# Engineering a nanobody against a restriction endonuclease

The target was a restriction endonuclease from Gammaproteobacteria, or possibly one domain of it. The site addressed by the nanobody spanned helices, loops and a strand, and mixed acidic and basic side chains with nonpolar ones.

Target sequence: MSDFDPNIDPVDYEHYCAKVLRGHGWDVRTTQATGDHGVDVIASKNGRKGAIQCKRYSSPVGNKAVQEVCAGMRYIGGSFCAVVSNADYTRSAKQLAQSLGVLLLHHDELRLLEEKILN

Starting nanobody: QVQLVESGGGLVQAGGSLRLSCAASRRLSIFSIMAWFRQAPGKEREFVAKIRTYNDGTTYGDSVKGRFTISRDKGKNTVYLQMDSLKPEDTAVYYCAADKDTISLEEEEDYDYWGQGTQVTVSS

The two are predicted to dock like this:
Amino acid sequence: MSDFDPNIDPVDYEHYCAKVLRGHGWDVRTTQATGDHGVDVIASKNGRKGAIQCKRYSSPVGNKAVQEVCAGMRYIGGSFCAVVSNADYTRSAKQLAQSLGVLLLHHDELRLLEEKILN
Amino acid sequence: QVQLVESGGGLVQAGGSLRLSCAASRRLSIFSIMAWFRQAPGKEREFVAKIRTYNDGTTYGDSVKGRFTISRDKGKNTVYLQMDSLKPEDTAVYYCAADKDTISLEEEEDYDYWGQGTQVTVSS
Repeated sequence: MSDFDPNIDPVDYEHYCAKVLRGHGWDVRTTQATGDHGVDVIASKNGRKGAIQCKRYSSPVGNKAVQEVCAGMRYIGGSFCAVVSNADYTRSAKQLAQSLGVLLLHHDELRLLEEKILN
Repeated sequence: QVQLVESGGGLVQAGGSLRLSCAASRRLSIFSIMAWFRQAPGKEREFVAKIRTYNDGTTYGDSVKGRFTISRDKGKNTVYLQMDSLKPEDTAVYYCAADKDTISLEEEEDYDYWGQGTQVTVSS
């Protein structure tokens, strides 16, 4: 379970992302623990709390994921939000994320989450 | 605040090799993708290669696949383009580019940061 399985189903992908974050010092709750208000994972560390959506796609991630996680962040009262995916992002998703302050990450960037928030 | 500086360009005979360097003023980990583009006289900038800084995954343009290799130095804030089996058609100004996001498009407008370029001239 330590290495990424590219054939992972979407539910297991969420748990994989949560496991990686826990391994890097984050306090993590999944939707089964907290309910689903457009948020797959709630991650907290050093006084920062954020909403994260985990998207296992075969095609680029679009605007909808960005809009949903931004709204989820507001719902939970978080200070950051991110979309995490195995796939690339569309140009429009990047543009919207820049406008709304949403982080767009590959799951291999999860180990760098705290650094990316502080920049 | 982010600066990218290319070096290593020059004149080389067809069939020869050249190695370009791109030095970044910031840690490469703040970028998700580093890329090389090139622009021949009278043409639009063309995607050459990209490397994903978090897993070293690479993608190449069709015209350079098998001849060029993008890489990075983990100990330095530097990305390289090794160019082998050079052809006169490879003559261009080569630009280093960086983006903070993983992105599916290999277009000039997808990158936020650009270097000044370095000239590569391949003589027949």

Residues are numbered sequentially along each chain, not by an antibody convention. At the outset, the binder's CDR1 loop faced target E109, E115 and N119, and CDR2 met target D88, H106, D108 and E109. CDR3 lay mainly against target Y89, R91, K94 and L104.

Each mutant was compared with the parent, meaning the best design up to that point. All structures and binding outcomes here were predicted by computer, and none was measured.

## 1. R27K+Y54I

With R27K+Y54I, the modelled interface deteriorated sharply. In the parent, binder R27 formed a salt bridge with target E115, and binder Y54 rested against target H106, D108 and E109. The mutant could not be placed reliably. Lysine retained the charge whereas isoleucine lacked the broad aromatic face, making Y54I a plausible but unproven cause.

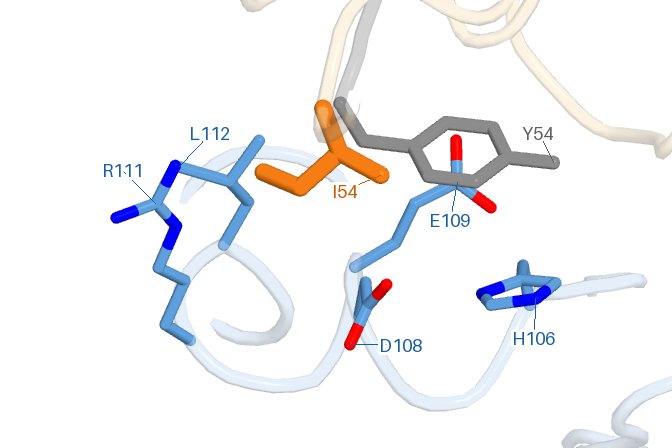
Y54I near target H106, D108 and E109, with the old side chain gray, the new one orange and target residues blue. These views use one predicted model apiece and draw its polar contacts as dashes; only those that persist from model to model count as bonds in the text.

## 2. R27N+S104N

R27N+S104N was computed to be unfavorable. Binder R27 had paired with target E115, while binder S104 had fitted against target P60 and D88 and hydrogen-bonded to the backbone of Y89. No dependable binding geometry emerged, so lost charge and crowding by the larger N104 both remained possible explanations.

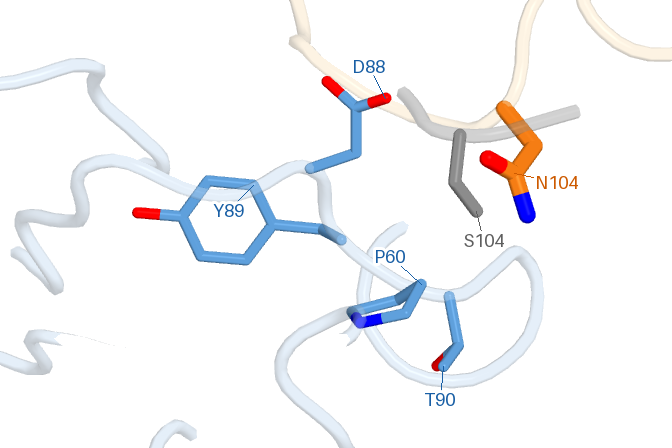
S104N beside target P60, D88, Y89 and T90.

## 3. E109Y+D112Y

The binder replacements E109Y+D112Y were predicted to destabilize the complex. The original acids formed salt bridges with target R91 and K94, respectively. Binder Y109 still lay against R91 and hydrogen-bonded to it, but Y112 found no lasting partner. Binder S104 also lost its packing with target P60 and its main-chain pairing with Y89. Neutral rings apparently suited this basic patch less well.

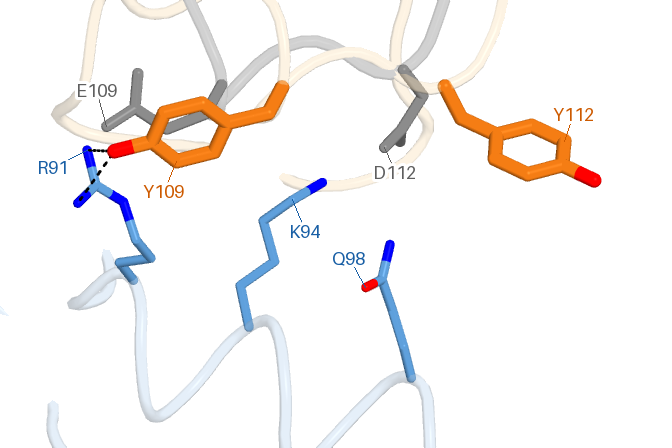
E109Y+D112Y with target R91, K94 and Q98.

## 4. N55I+D110T

N55I+D110T was predicted to be strongly deleterious. Binder N55 had hydrogen-bonded to target D108, and binder D110 had made a backbone hydrogen bond with target K94. Isoleucine offered no polar side chain and threonine removed a charge near basic residues, but without a trustworthy model of the mutant neither effect could be confirmed.

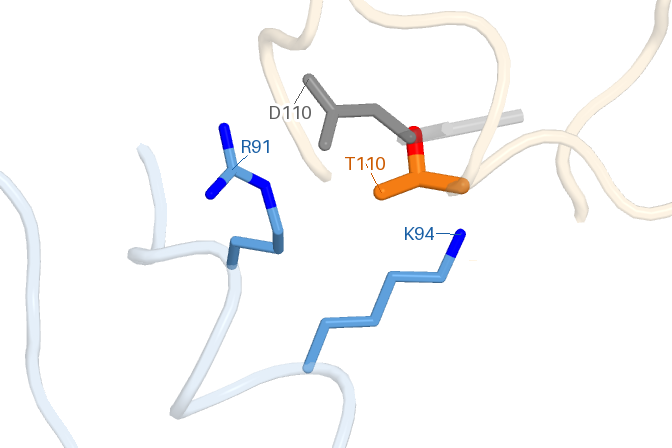
D110T near target R91 and K94.

## 5. S29R

The modelled interface deteriorated with S29R. Binder S29 had hydrogen-bonded to target E115, and arginine instead packed against that glutamate and formed a salt bridge. Elsewhere, however, the salt bridge between binder D112 and target K94 disappeared. Accommodating the long side chain may have shifted the nanobody, at a cost greater than the local gain.

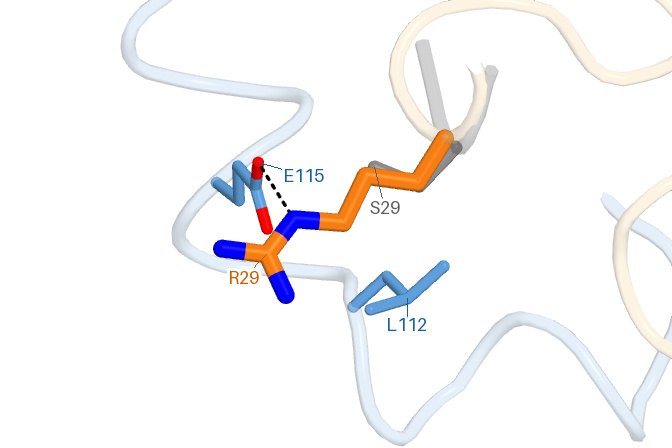
S29R beside target L112 and E115.

## 6. S29T+L105G

S29T+L105G was predicted to be beneficial, and the mutant became the parent. Binder T29 kept the hydrogen bond to target E115 and added packing against L112, as suits a side chain bearing both hydroxyl and methyl groups. Binder G105 gave up the leucine's contact with target R91, and binder R27 lost its salt bridge to E115. Those contacts were evidently dispensable here, although the gain could not be assigned to either replacement.

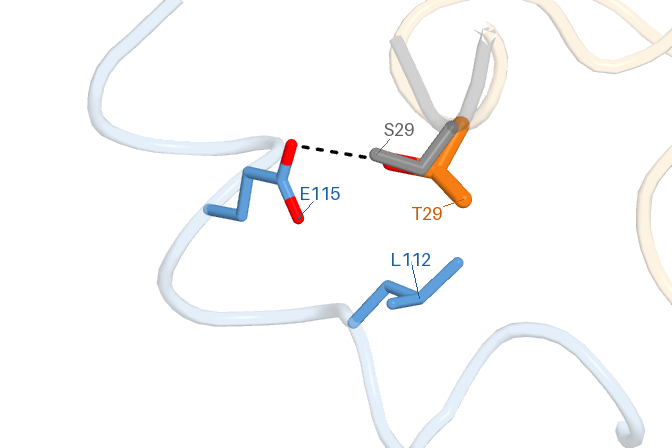
S29T beside target L112 and E115.

## 7. R52S

R52S was predicted to destabilize the complex severely. Binder R52 had formed a salt bridge with target D88, and the mutant had no well-defined position on the target. Serine has neither the reach nor the charge of arginine, so this single replacement suggested that the ion pair was an anchor.

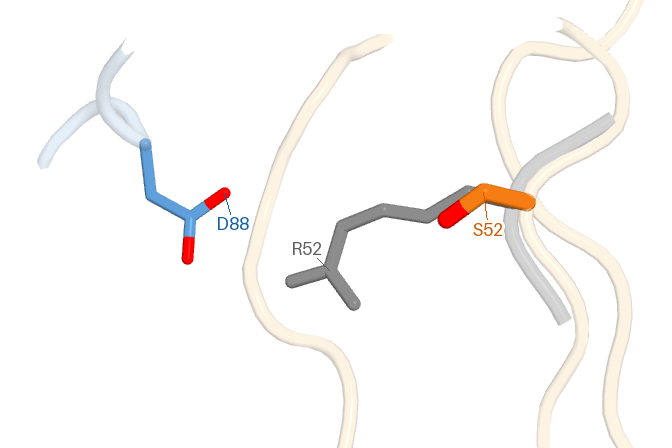
R52S opposite target D88.

## 8. D99Y+E109Y

D99Y+E109Y was computed to be highly unfavorable. In the parent, binder D99 formed a salt bridge with target K94, whereas binder E109 now only grazed target R91. The mutant yielded no reliable structure of the complex. The bulky rings may have fitted poorly, or the combined loss of negative charge may have mattered.

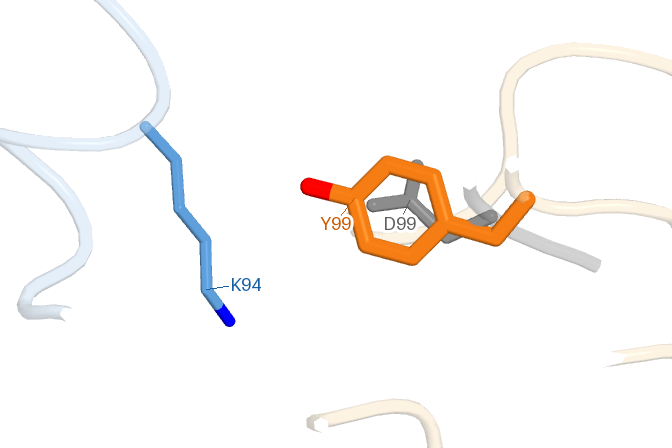
D99Y opposite target K94.

## 9. T29S+T102A

T29S+T102A was predicted to be neutral, and the parent was retained. Binder S29, like threonine, touched target L112 and hydrogen-bonded to E115, so that packing did not require the methyl group. Binder A102 preserved the main-chain hydrogen bond with target Y89 and also packed against it. A bond between backbones can survive a change of side chain if the loop keeps its shape.

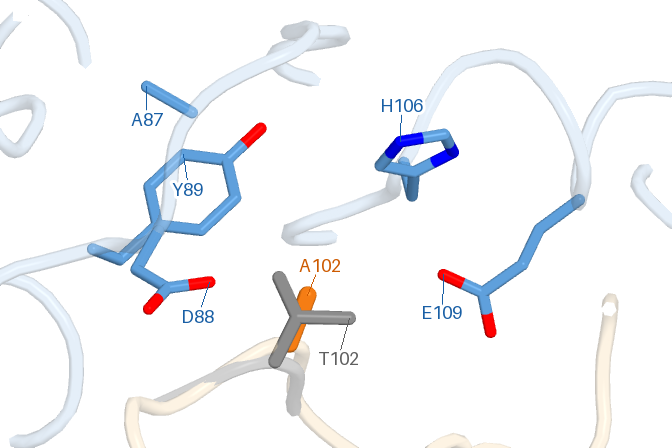
T102A among target A87, D88, Y89, H106 and E109.

## 10. I30V

With I30V the modelled interface improved, and the replacement was carried forward. Binder I30 had leaned on target N119, whereas V30 made a backbone hydrogen bond with target K116. Binder T29 gained a backbone bond to the same lysine, while binder S32 lost its hydrogen bond to it. The smaller side chain probably allowed CDR1 to settle differently against the helix.

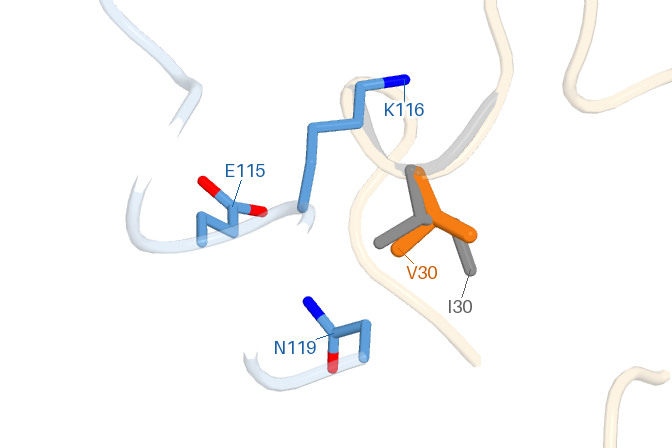
I30V near target E115, K116 and N119.

## 11. F31N+D99E

F31N+D99E was predicted to be markedly deleterious. Binder F31 had made only glancing contact with target K116, and binder D99 had paired with target K94. The mutant's placement was too uncertain to reveal new contacts. The phenylalanine may have supported the shape of CDR1, or the longer glutamate may have fitted badly despite its conserved charge.

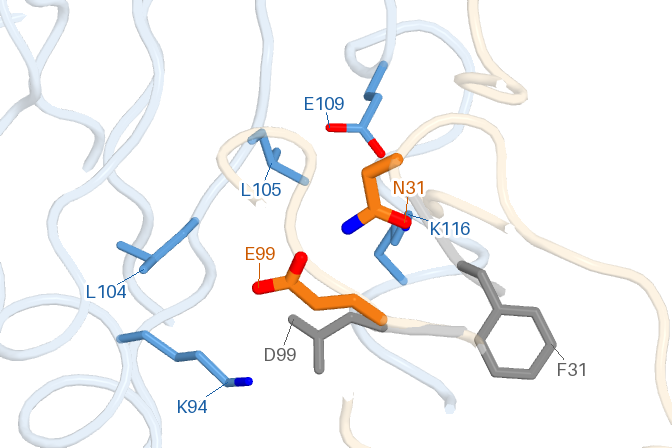
F31N+D99E laid onto the parent's pose, with target K94, L104, L105, E109 and K116.

## 12. D112S

D112S was computed to be unfavorable. Binder D112 had combined a salt bridge to target K94 with a hydrogen bond to Q98, but serine managed only a hydrogen bond to K94. This isolated change pointed to the value of the carboxylate, in agreement with mutants 3 and 5, which had also lost that salt bridge.

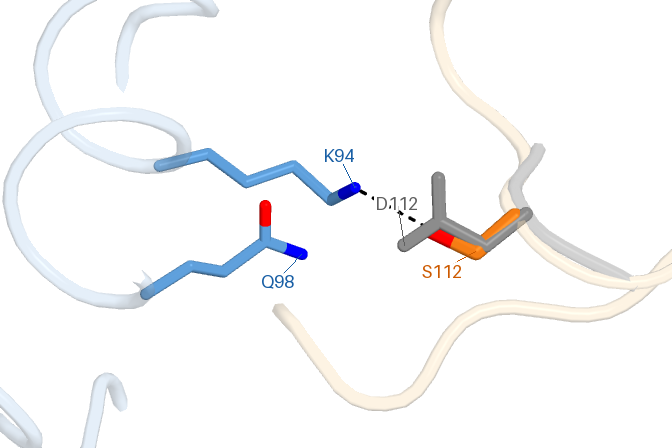
D112S beside target K94 and Q98.

## 13. Y54N+I103A

The modelled interface deteriorated greatly with Y54N+I103A. Binder Y54 had covered target H106, D108 and E109, while binder I103 had merely brushed target D88, Y89 and K94. No credible arrangement was found for the mutant. As in mutant 1, loss of the aromatic surface was a likely contributor, but a second replacement again prevented a firm attribution.

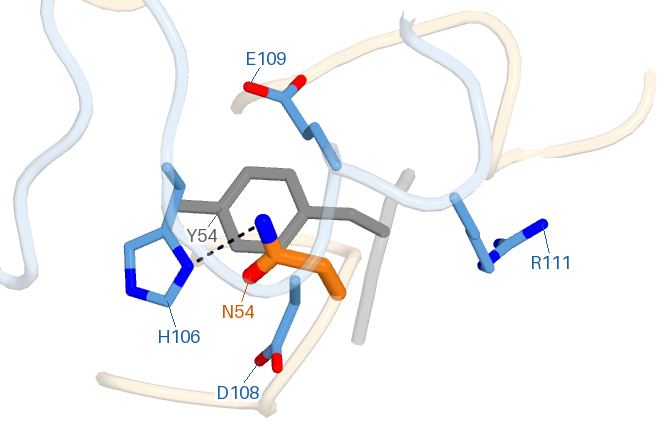
Y54N near target H106, D108, E109 and R111.

## 14. D99L+D101F

D99L+D101F was predicted to stabilize the complex, and both replacements were kept. Binder L99 exchanged the aspartate's salt bridge with target K94 for packing against it. Binder D101 had touched target K94 and L104, and phenylalanine extended that contact to Q98 and L103. Binder I103 also came to rest against target Y89.

The target leucines and the hydrocarbon stem of K94 probably formed a patch better matched by nonpolar side chains than by carboxylates, which are costly to remove from water. Whether L99 helped or was simply tolerated beside F101 remained unresolved.

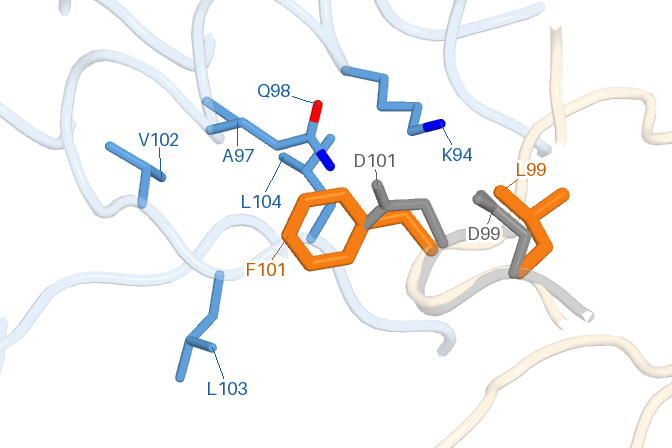
D99L+D101F among target K94, Q98, L103 and L104.

## 15. S32K+F101V

S32K+F101V was computed to be strongly unfavorable. Binder S32 had hydrogen-bonded to target E109. Lysine packed against that residue, formed a salt bridge with it and hydrogen-bonded to the backbone of target L104. Binder V101, however, retained only target K94 and L104, losing Q98 and L103.

In CDR1, binder R26 lost its hydrogen bond to target N119, T29 its packing with target L112, and V30 its backbone bond with target K116. Reduced nonpolar coverage and a displaced CDR1 may together have outweighed the new ion pair.

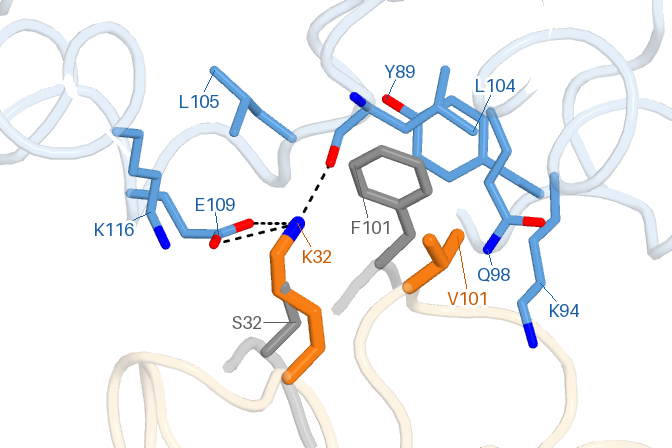
S32K+F101V with target K94, Q98, L104, E109 and K116.

## 16. R52D+T102S

R52D+T102S was predicted to be severely deleterious. Binder R52 had paired with target D88, and binder T102 had shared a main-chain hydrogen bond with target Y89. The mutant could not be positioned with confidence. Placing an acid opposite D88 was the likelier cause, since R52S alone had been damaging and alanine had been tolerated at position 102.

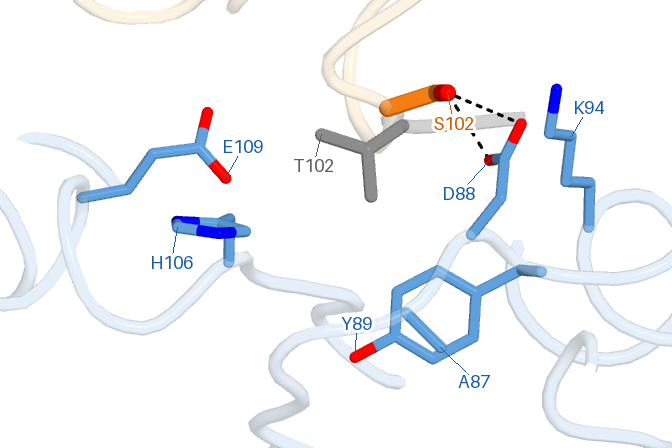
T102S among target A87, D88, Y89, K94, H106 and E109.

## The final design and the target's preferences

The best design was mutant 14, which carried S29T+I30V+D99L+D101F+L105G relative to the starting nanobody. Its modelled interface was greatly improved over the start and was predicted with confidence.

Final nanobody: QVQLVESGGGLVQAGGSLRLSCAASRRLTVFSIMAWFRQAPGKEREFVAKIRTYNDGTTYGDSVKGRFTISRDKGKNTVYLQMDSLKPEDTAVYYCAALKFTISGEEEEDYDYWGQGTQVTVSS

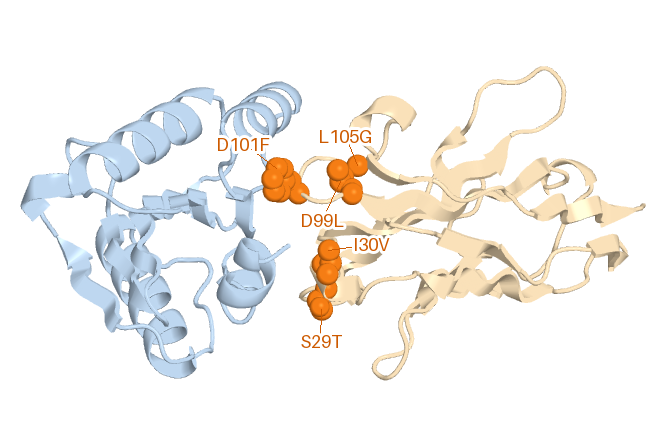
The final complex, with the target pale blue, the binder pale orange and side chains that differ from the start as orange spheres.

The predictions favored a nonpolar patch on the binder, supported by specific ion pairs. In CDR3, the preferred combination was leucine at 99 and phenylalanine at 101, together covering target K94, Q98, L103 and L104. Single replacements supported keeping arginine at binder position 52, opposite target D88, and aspartate at 112, opposite target K94 and Q98. Binder Y54, against target H106, D108 and E109, and binder D110, which finally paired with target R91, also appeared worth keeping, although neither was changed alone.

In CDR1, the predictions favored compact side chains: a hydroxyl-bearing residue at 29 for target E115, and valine at 30, with backbone bonds to target K116. Binder R26 and S32 added hydrogen bonds to target N119 and E109. Binder position 102 held target Y89 through its backbone, with either threonine or alanine.

The computed results argued against removing the charges at binder positions 52 and 112 and, less conclusively, against shrinking the aromatic residues at 54 and 101. They also disfavored the designs with long basic side chains at 29 or 32, in which a new salt bridge came with the loss of contacts elsewhere.